Designing a small binder for the Aquisalinus head-tail adaptor protein

This site on the head-tail adaptor protein from Aquisalinus posed a problem of charge and shape. It was made mostly of beta strands and carried many arginines, whose long, flexible, positively charged side chains are costly to strip of water. A helical binder had to accommodate them along with a neighboring patch of histidine, aspartate and small polar residues. All structures and outcomes here were computed, and no statement about binding has been checked by experiment.

Target sequence: MIGTLTEQVTLLTRQRTPDGGGGAAVTWEEGDTLPAQTESLSSRRDTTGERDIGLLRLRVTLRHRADIGHDTRLSHDGRTFRITSIQRTGEGREWLQLDCEEVCR

Starting binder sequence: SRRREVRRLVLRAMKKLGFSKKALERLGIDEQAAIYRVIDYFEENGIPASEALIKEAARELYRELMAAQ

This is the structural model for those sequences.
Amino acid sequence: MIGTLTEQVTLLTRQRTPDGGGGAAVTWEEGDTLPAQTESLSSRRDTTGERDIGLLRLRVTLRHRADIGHDTRLSHDGRTFRITSIQRTGEGREWLQLDCEEVCR
Amino acid sequence: SRRREVRRLVLRAMKKLGFSKKALERLGIDEQAAIYRVIDYFEENGIPASEALIKEAARELYRELMAAQ
């Protein structure tokens, strides 16, 4: 069971401005900072070993809110993440579980 | 047509991103996430295309890919 939401994530909202050629200028504006639990999914260090150098993957758990979708990004610990999957969890479906991967840049 | 051109570009993008059925399942990337990743690819590479056309093509190609074999 998720015991505590002791970390924080900040939501990033996609802002798109059409440029006339079917493309867009996209910026990411900071929104709410929320209590969260995070769990690393991409760490493959064993007790003897070498960690694969690469982008992080996280599982983030927050209380449900309707404004989080696949076009939302997260900022956590100085890193930016895109969402790879969204699931509602808990008996009352009161939690969101977001699997995320780090954005290069 | 513009739709066919965008579909071809999306297919190329998905190949460059390494989107195979096996890879998407292993990484847990759902349909909407795959669509938005392709949109990000177009933005990252300066490829002009209607976002609506990108979404349409990416959805179709993702479903074809996941239905394969």

In the starting model, the binder's third helix supplied most of the interface. Its Asp40, Glu43 and Glu44, with Glu51 from the fourth helix, paired with target arginines, while the loop before the third helix lay against target His70, Thr84 and Ser85. A script chose the mutations, and each was made on the best design so far.

Trial 1 put tyrosine in place of Leu27, in the binder's second helix, and it came out behind the start in the prediction. Leucine had hydrogen bonded to target Arg57 through its backbone. Tyrosine lost that bond, instead lying against Arg45 and Arg57 and hydrogen bonding to the backbone of Arg45. The new contacts apparently did not pay for accommodating the larger ring, and leucine stayed.

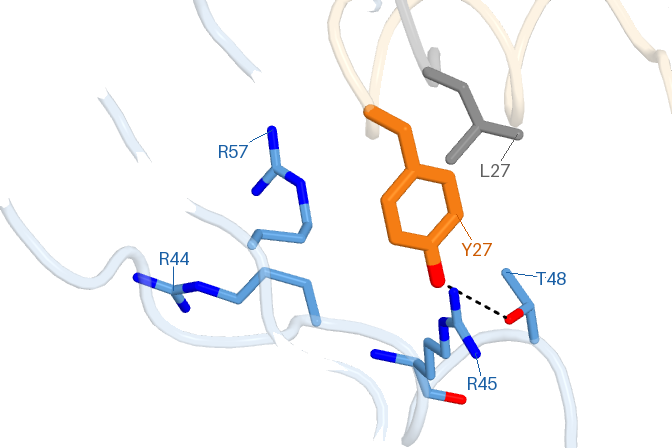
Tyrosine in place of Leu27 near target Arg44, Arg45, Thr48 and Arg57, with the old side chain gray, the new one orange and the target's residues blue. Each close-up shows one of several predicted models, with close polar atoms joined by dashes; the description keeps to bonds found in a majority of the models.

Trial 2, with threonine in place of Glu43 in the third helix, also fell behind. Glutamate had formed a salt bridge with target Arg14 and rested on Val26, whereas threonine only grazed Val26. A short, neutral side chain probably had neither the reach nor the charge for this spot, so the mutation was dropped.

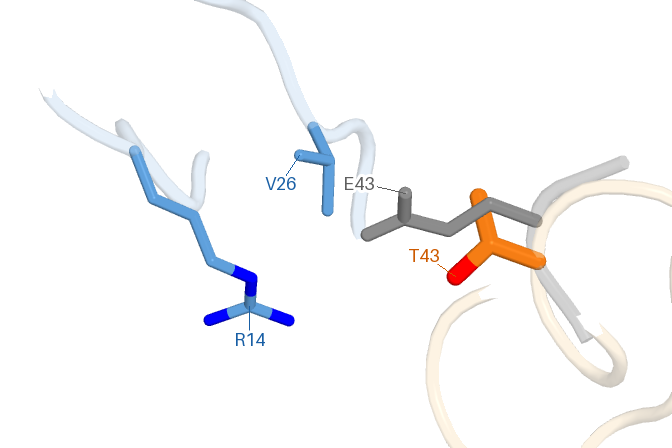
Threonine in place of Glu43, with target Arg14 and Val26.

In trial 3, tryptophan in place of Tyr36, also in the third helix, came out ahead in the prediction. Tyrosine had sat against target His70 and Asp71, and tryptophan kept both while extending to Arg14. Its broader ring system likely covered more of the surface, and aromatic faces are good partners for arginine. The Trp36 variant became the best design so far.

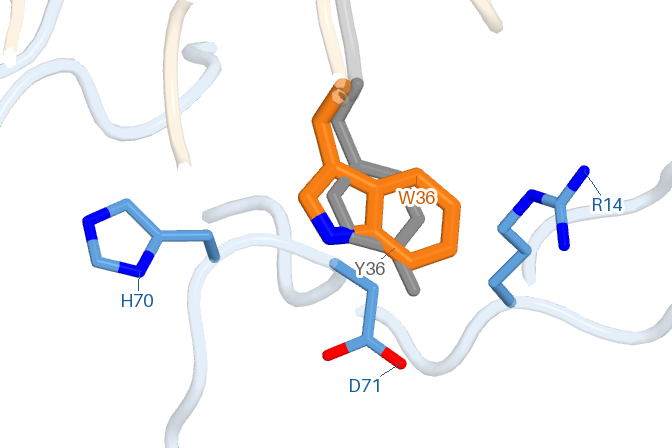
Tryptophan in place of Tyr36, with target Arg14, His70 and Asp71.

Trial 4 returned to tyrosine in place of Leu27, now alongside Trp36, and finished behind the best design so far. This time the backbone hydrogen bond to target Arg57 survived, and the ring settled against Ile53 and Gly54. Loss of that bond therefore could not account for both tyrosine results. The ring may simply have lacked a well-fitting place to sit, and Leu27 was kept.

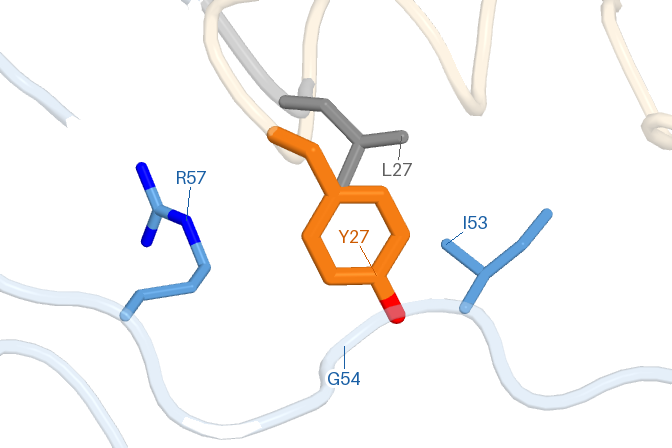
Tyrosine in place of Leu27, with target Ile53, Gly54 and Arg57.

Aspartate in place of Glu44, in the third helix, left trial 5 far behind in the prediction. Glutamate had made a salt bridge with target Arg82, but aspartate held no lasting contact with the target. The charge was the same and the side chain just one methylene shorter, which suggested that reach mattered as much as sign. Glu44 remained.

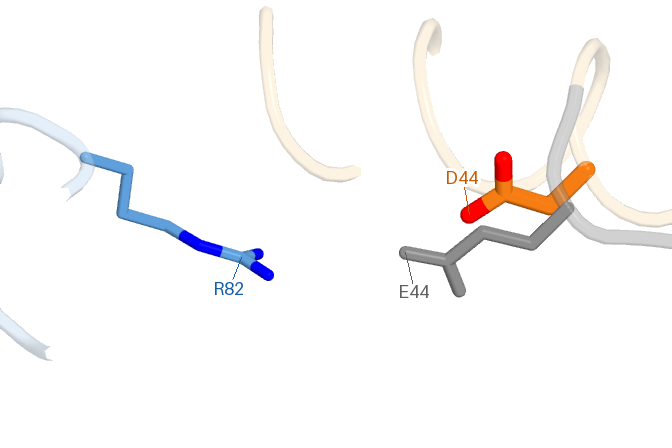
Aspartate in place of Glu44, with target Arg82.

Trial 6 placed arginine in place of Glu43 and came out far behind. Where glutamate had engaged target Arg14 and Val26, the variant could not be placed on the target with any confidence. Reversing the charge near Arg14 and Arg16 plausibly turned attraction into repulsion. That fitted the milder setback with threonine, which had only removed the charge. The mutation was discarded.

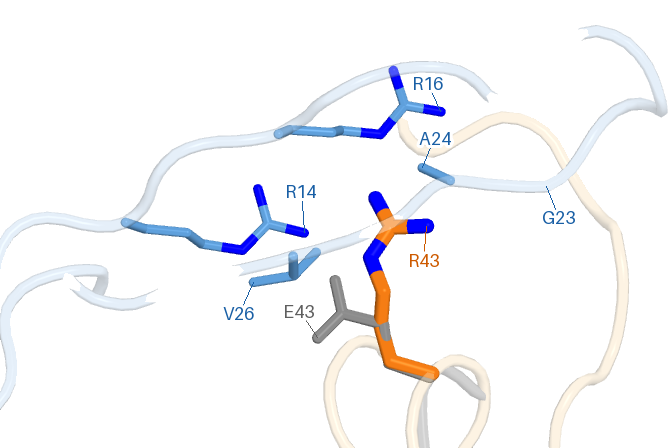
Arginine in place of Glu43, laid onto the earlier design's pose, with target Arg14, Arg16, Ala24 and Val26.

For trial 7, leucine went in place of Asp30 in the binder's loop, and the prediction put it far behind. Aspartate had hydrogen bonded to target His70, packed against His70 and Ser85, and made a backbone-to-backbone hydrogen bond with Thr84. Leucine maintained none of this, the binder shifted, and its Ile29 came off Thr84. Though similar in size, leucine has no side-chain hydrogen bond acceptor, which probably unmoored the loop. Asp30 stayed for the next trial.

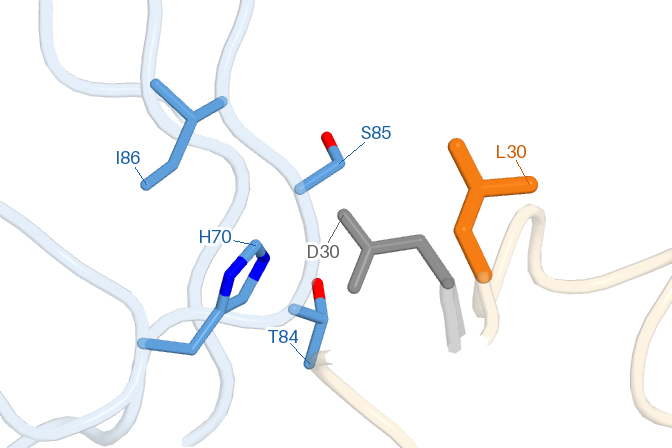
Leucine in place of Asp30, with target His70, Thr84, Ser85 and Ile86.

With phenylalanine in place of Asp40 in the third helix, trial 8 landed far behind. Aspartate had bridged target Arg73 and Arg82, while the ring leaned on Trp28 and Asp71 instead. Elsewhere, binder Asp30 gained a hydrogen bond to the backbone of target Ile86, but binder Glu44 lost its salt bridge to Arg82. Aromatic packing seemed a poor exchange for this network of charges, and it was not kept.

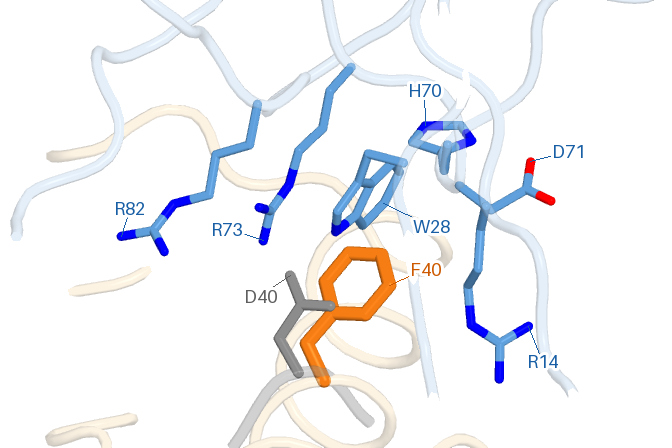
Phenylalanine in place of Asp40, with target Trp28, Asp71, Arg73 and Arg82.

Trial 9 used glutamate in place of Asp30 and came out ahead. Glutamate preserved everything aspartate had done with target His70, Thr84 and Ser85, and added a hydrogen bond to the backbone of Ile86. The extra methylene presumably helped the carboxylate reach the strand without giving up the histidine. The best design so far now carried both Glu30 and Trp36.

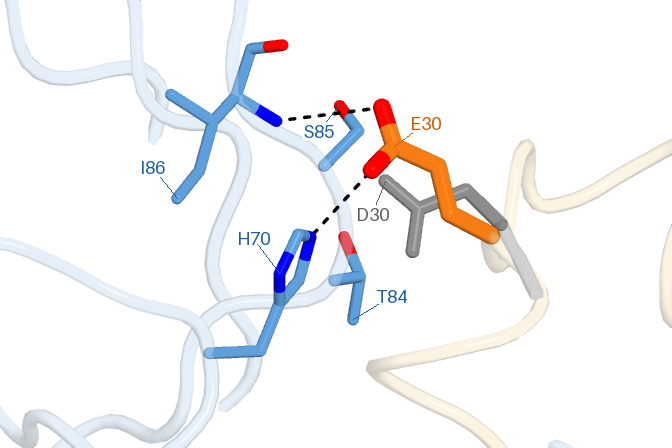
Glutamate in place of Asp30, with target His70, Thr84, Ser85 and Ile86.

Isoleucine in place of Gly28, in the same loop, sent trial 10 far behind in the prediction. Glycine had only brushed target Thr84 and Ser85. Isoleucine found no consistent contact, and the binder adopted a different pose. Glycine can take backbone angles that a beta-branched residue resists, so its value may have lain in shaping the loop. It was retained.

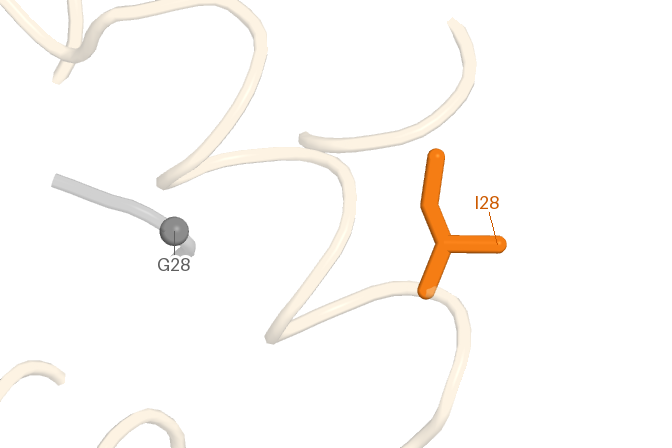
Isoleucine in place of Gly28, with the old binder laid onto the new pose and no target residue close enough to draw.

Trial 11, with asparagine in place of Gly28, was likewise far behind. Glycine's light contact with target Thr84 and Ser85 gave way to a model with no reliable binding position. Asparagine is polar and often tolerates glycine-like turns, so greasiness or branching could not explain both results. The loop perhaps had little room for any side chain, and Gly28 stayed.

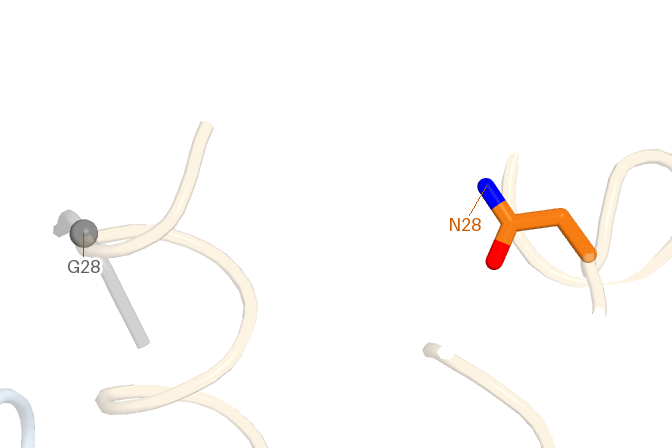
Asparagine in place of Gly28, laid onto the earlier design's pose, with no target residue close enough to draw.

In trial 12, arginine in place of Lys15 in the first helix came out far behind. Neither residue was in regular contact with the target. Elsewhere, binder Gln32 gained a hydrogen bond to target His70, binder Ala33 packed on that histidine, and binder Arg37 formed a salt bridge with target Glu101. These contacts did not explain the result, and lysine was kept.

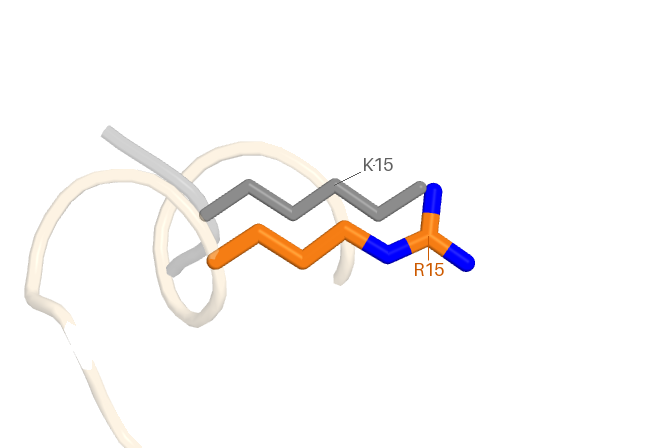
Arginine in place of Lys15, with no target residue close enough to draw.

Trial 13 put glycine in place of Trp36 and dropped far behind in the prediction. The ring that had covered target Arg14, His70 and Asp71 was gone, and the binder's placement became uncertain. Glycine both removes packing surface and tends to weaken a helix, and either could have contributed. Tryptophan stayed, having done better than both tyrosine and glycine.

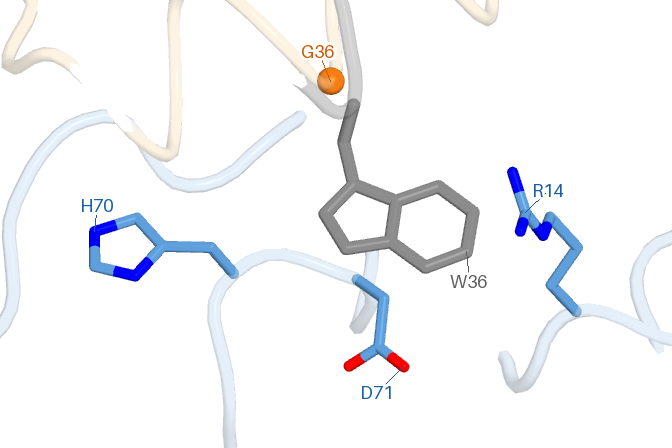
Glycine in place of Trp36, with target Arg14, His70 and Asp71.

Aspartate in place of Ile29, in the binder's loop, put trial 14 far behind. Isoleucine had packed against target Thr84, whereas the variant yielded no trustworthy pose. A charge probably suited this nonpolar contact badly, even on a site rich in arginine, so Ile29 was retained.

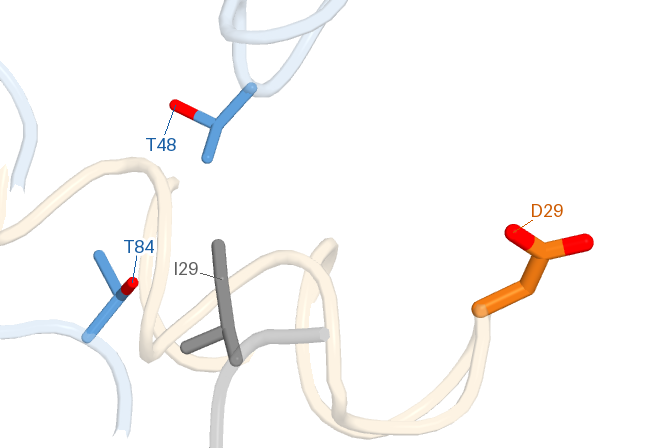
Aspartate in place of Ile29, laid onto the earlier design's pose, with target Thr48 and Thr84.

Trial 15 introduced histidine in place of Leu17 in the first helix, and it too came out far behind. Leucine had made no sustained contact with the target, yet the variant could not be confidently positioned. Interface contacts offered no explanation, although a polar ring might have disturbed the packing of the binder's own helices. The mutation was dropped.

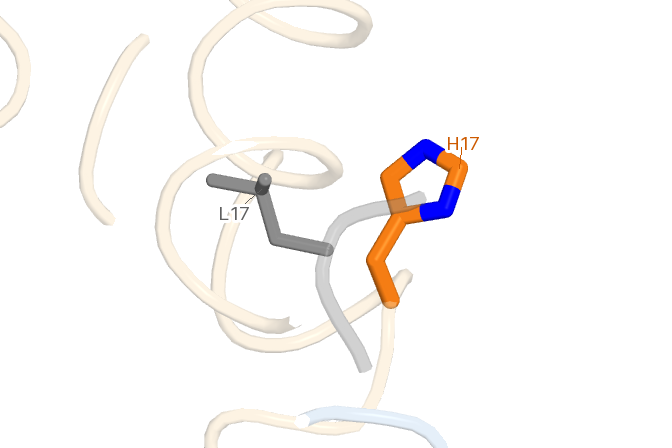
Histidine in place of Leu17, laid onto the earlier design's pose, with no target residue close enough to draw.

With isoleucine in place of Glu30, trial 16 fell far behind in the prediction. Isoleucine still touched target His70 but lost glutamate's hydrogen bonds to His70, Thr84 and Ile86 and its packing on Ser85. The binder shifted, separating its Leu27 from target Arg57 and its Ile29 from Thr84. As with leucine, a nonpolar side chain here seemed unable to hold the loop in position, and Glu30 stayed.

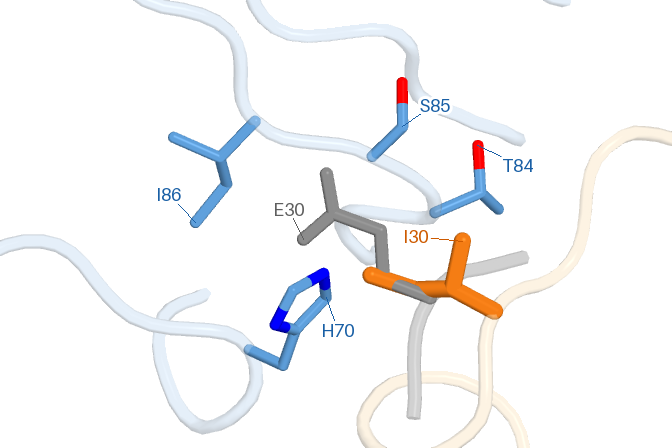
Isoleucine in place of Glu30, with target His70, Thr84, Ser85 and Ile86.

The best design overall was the one from trial 9, with tryptophan in place of Tyr36 and glutamate in place of Asp30. It came out far ahead of the start in the prediction, with a confidently modelled interface.

Final binder sequence: SRRREVRRLVLRAMKKLGFSKKALERLGIEEQAAIWRVIDYFEENGIPASEALIKEAARELYRELMAAQ

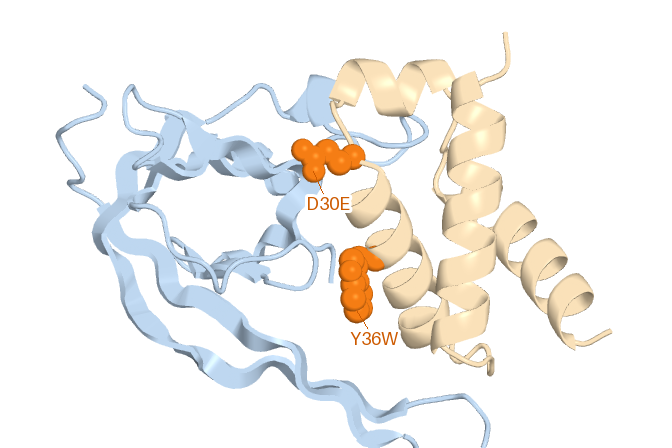
The whole final complex, with the target pale blue, the binder pale orange and the side chains that differ from the start as orange spheres.

For this target, the predictions favored a large aromatic at binder position 36, covering target Arg14, His70 and Asp71, and a carboxylate at position 30, preferably glutamate, linking His70 to the strand from Thr84 to Ile86. Beside it, they favored leucine over tyrosine at 27, glycine at 28 and nonpolar isoleucine at 29. Along the third helix they favored acids of suitable length: Asp40 for target Arg73 and Arg82, Glu44 for Arg82, and Glu43 near Arg14. In the final model, Glu43 only packed on target Val26, while binder Glu51, never varied, paired with both Arg14 and Arg16.

The predictions disfavored nonpolar replacements at binder positions 30 and 40, a shorter acid at 44, a small neutral or positive residue at 43, an acid at 29 and the loss of the ring at 36. They also favored keeping binder Lys15 and Leu17, even though both lay away from the interface.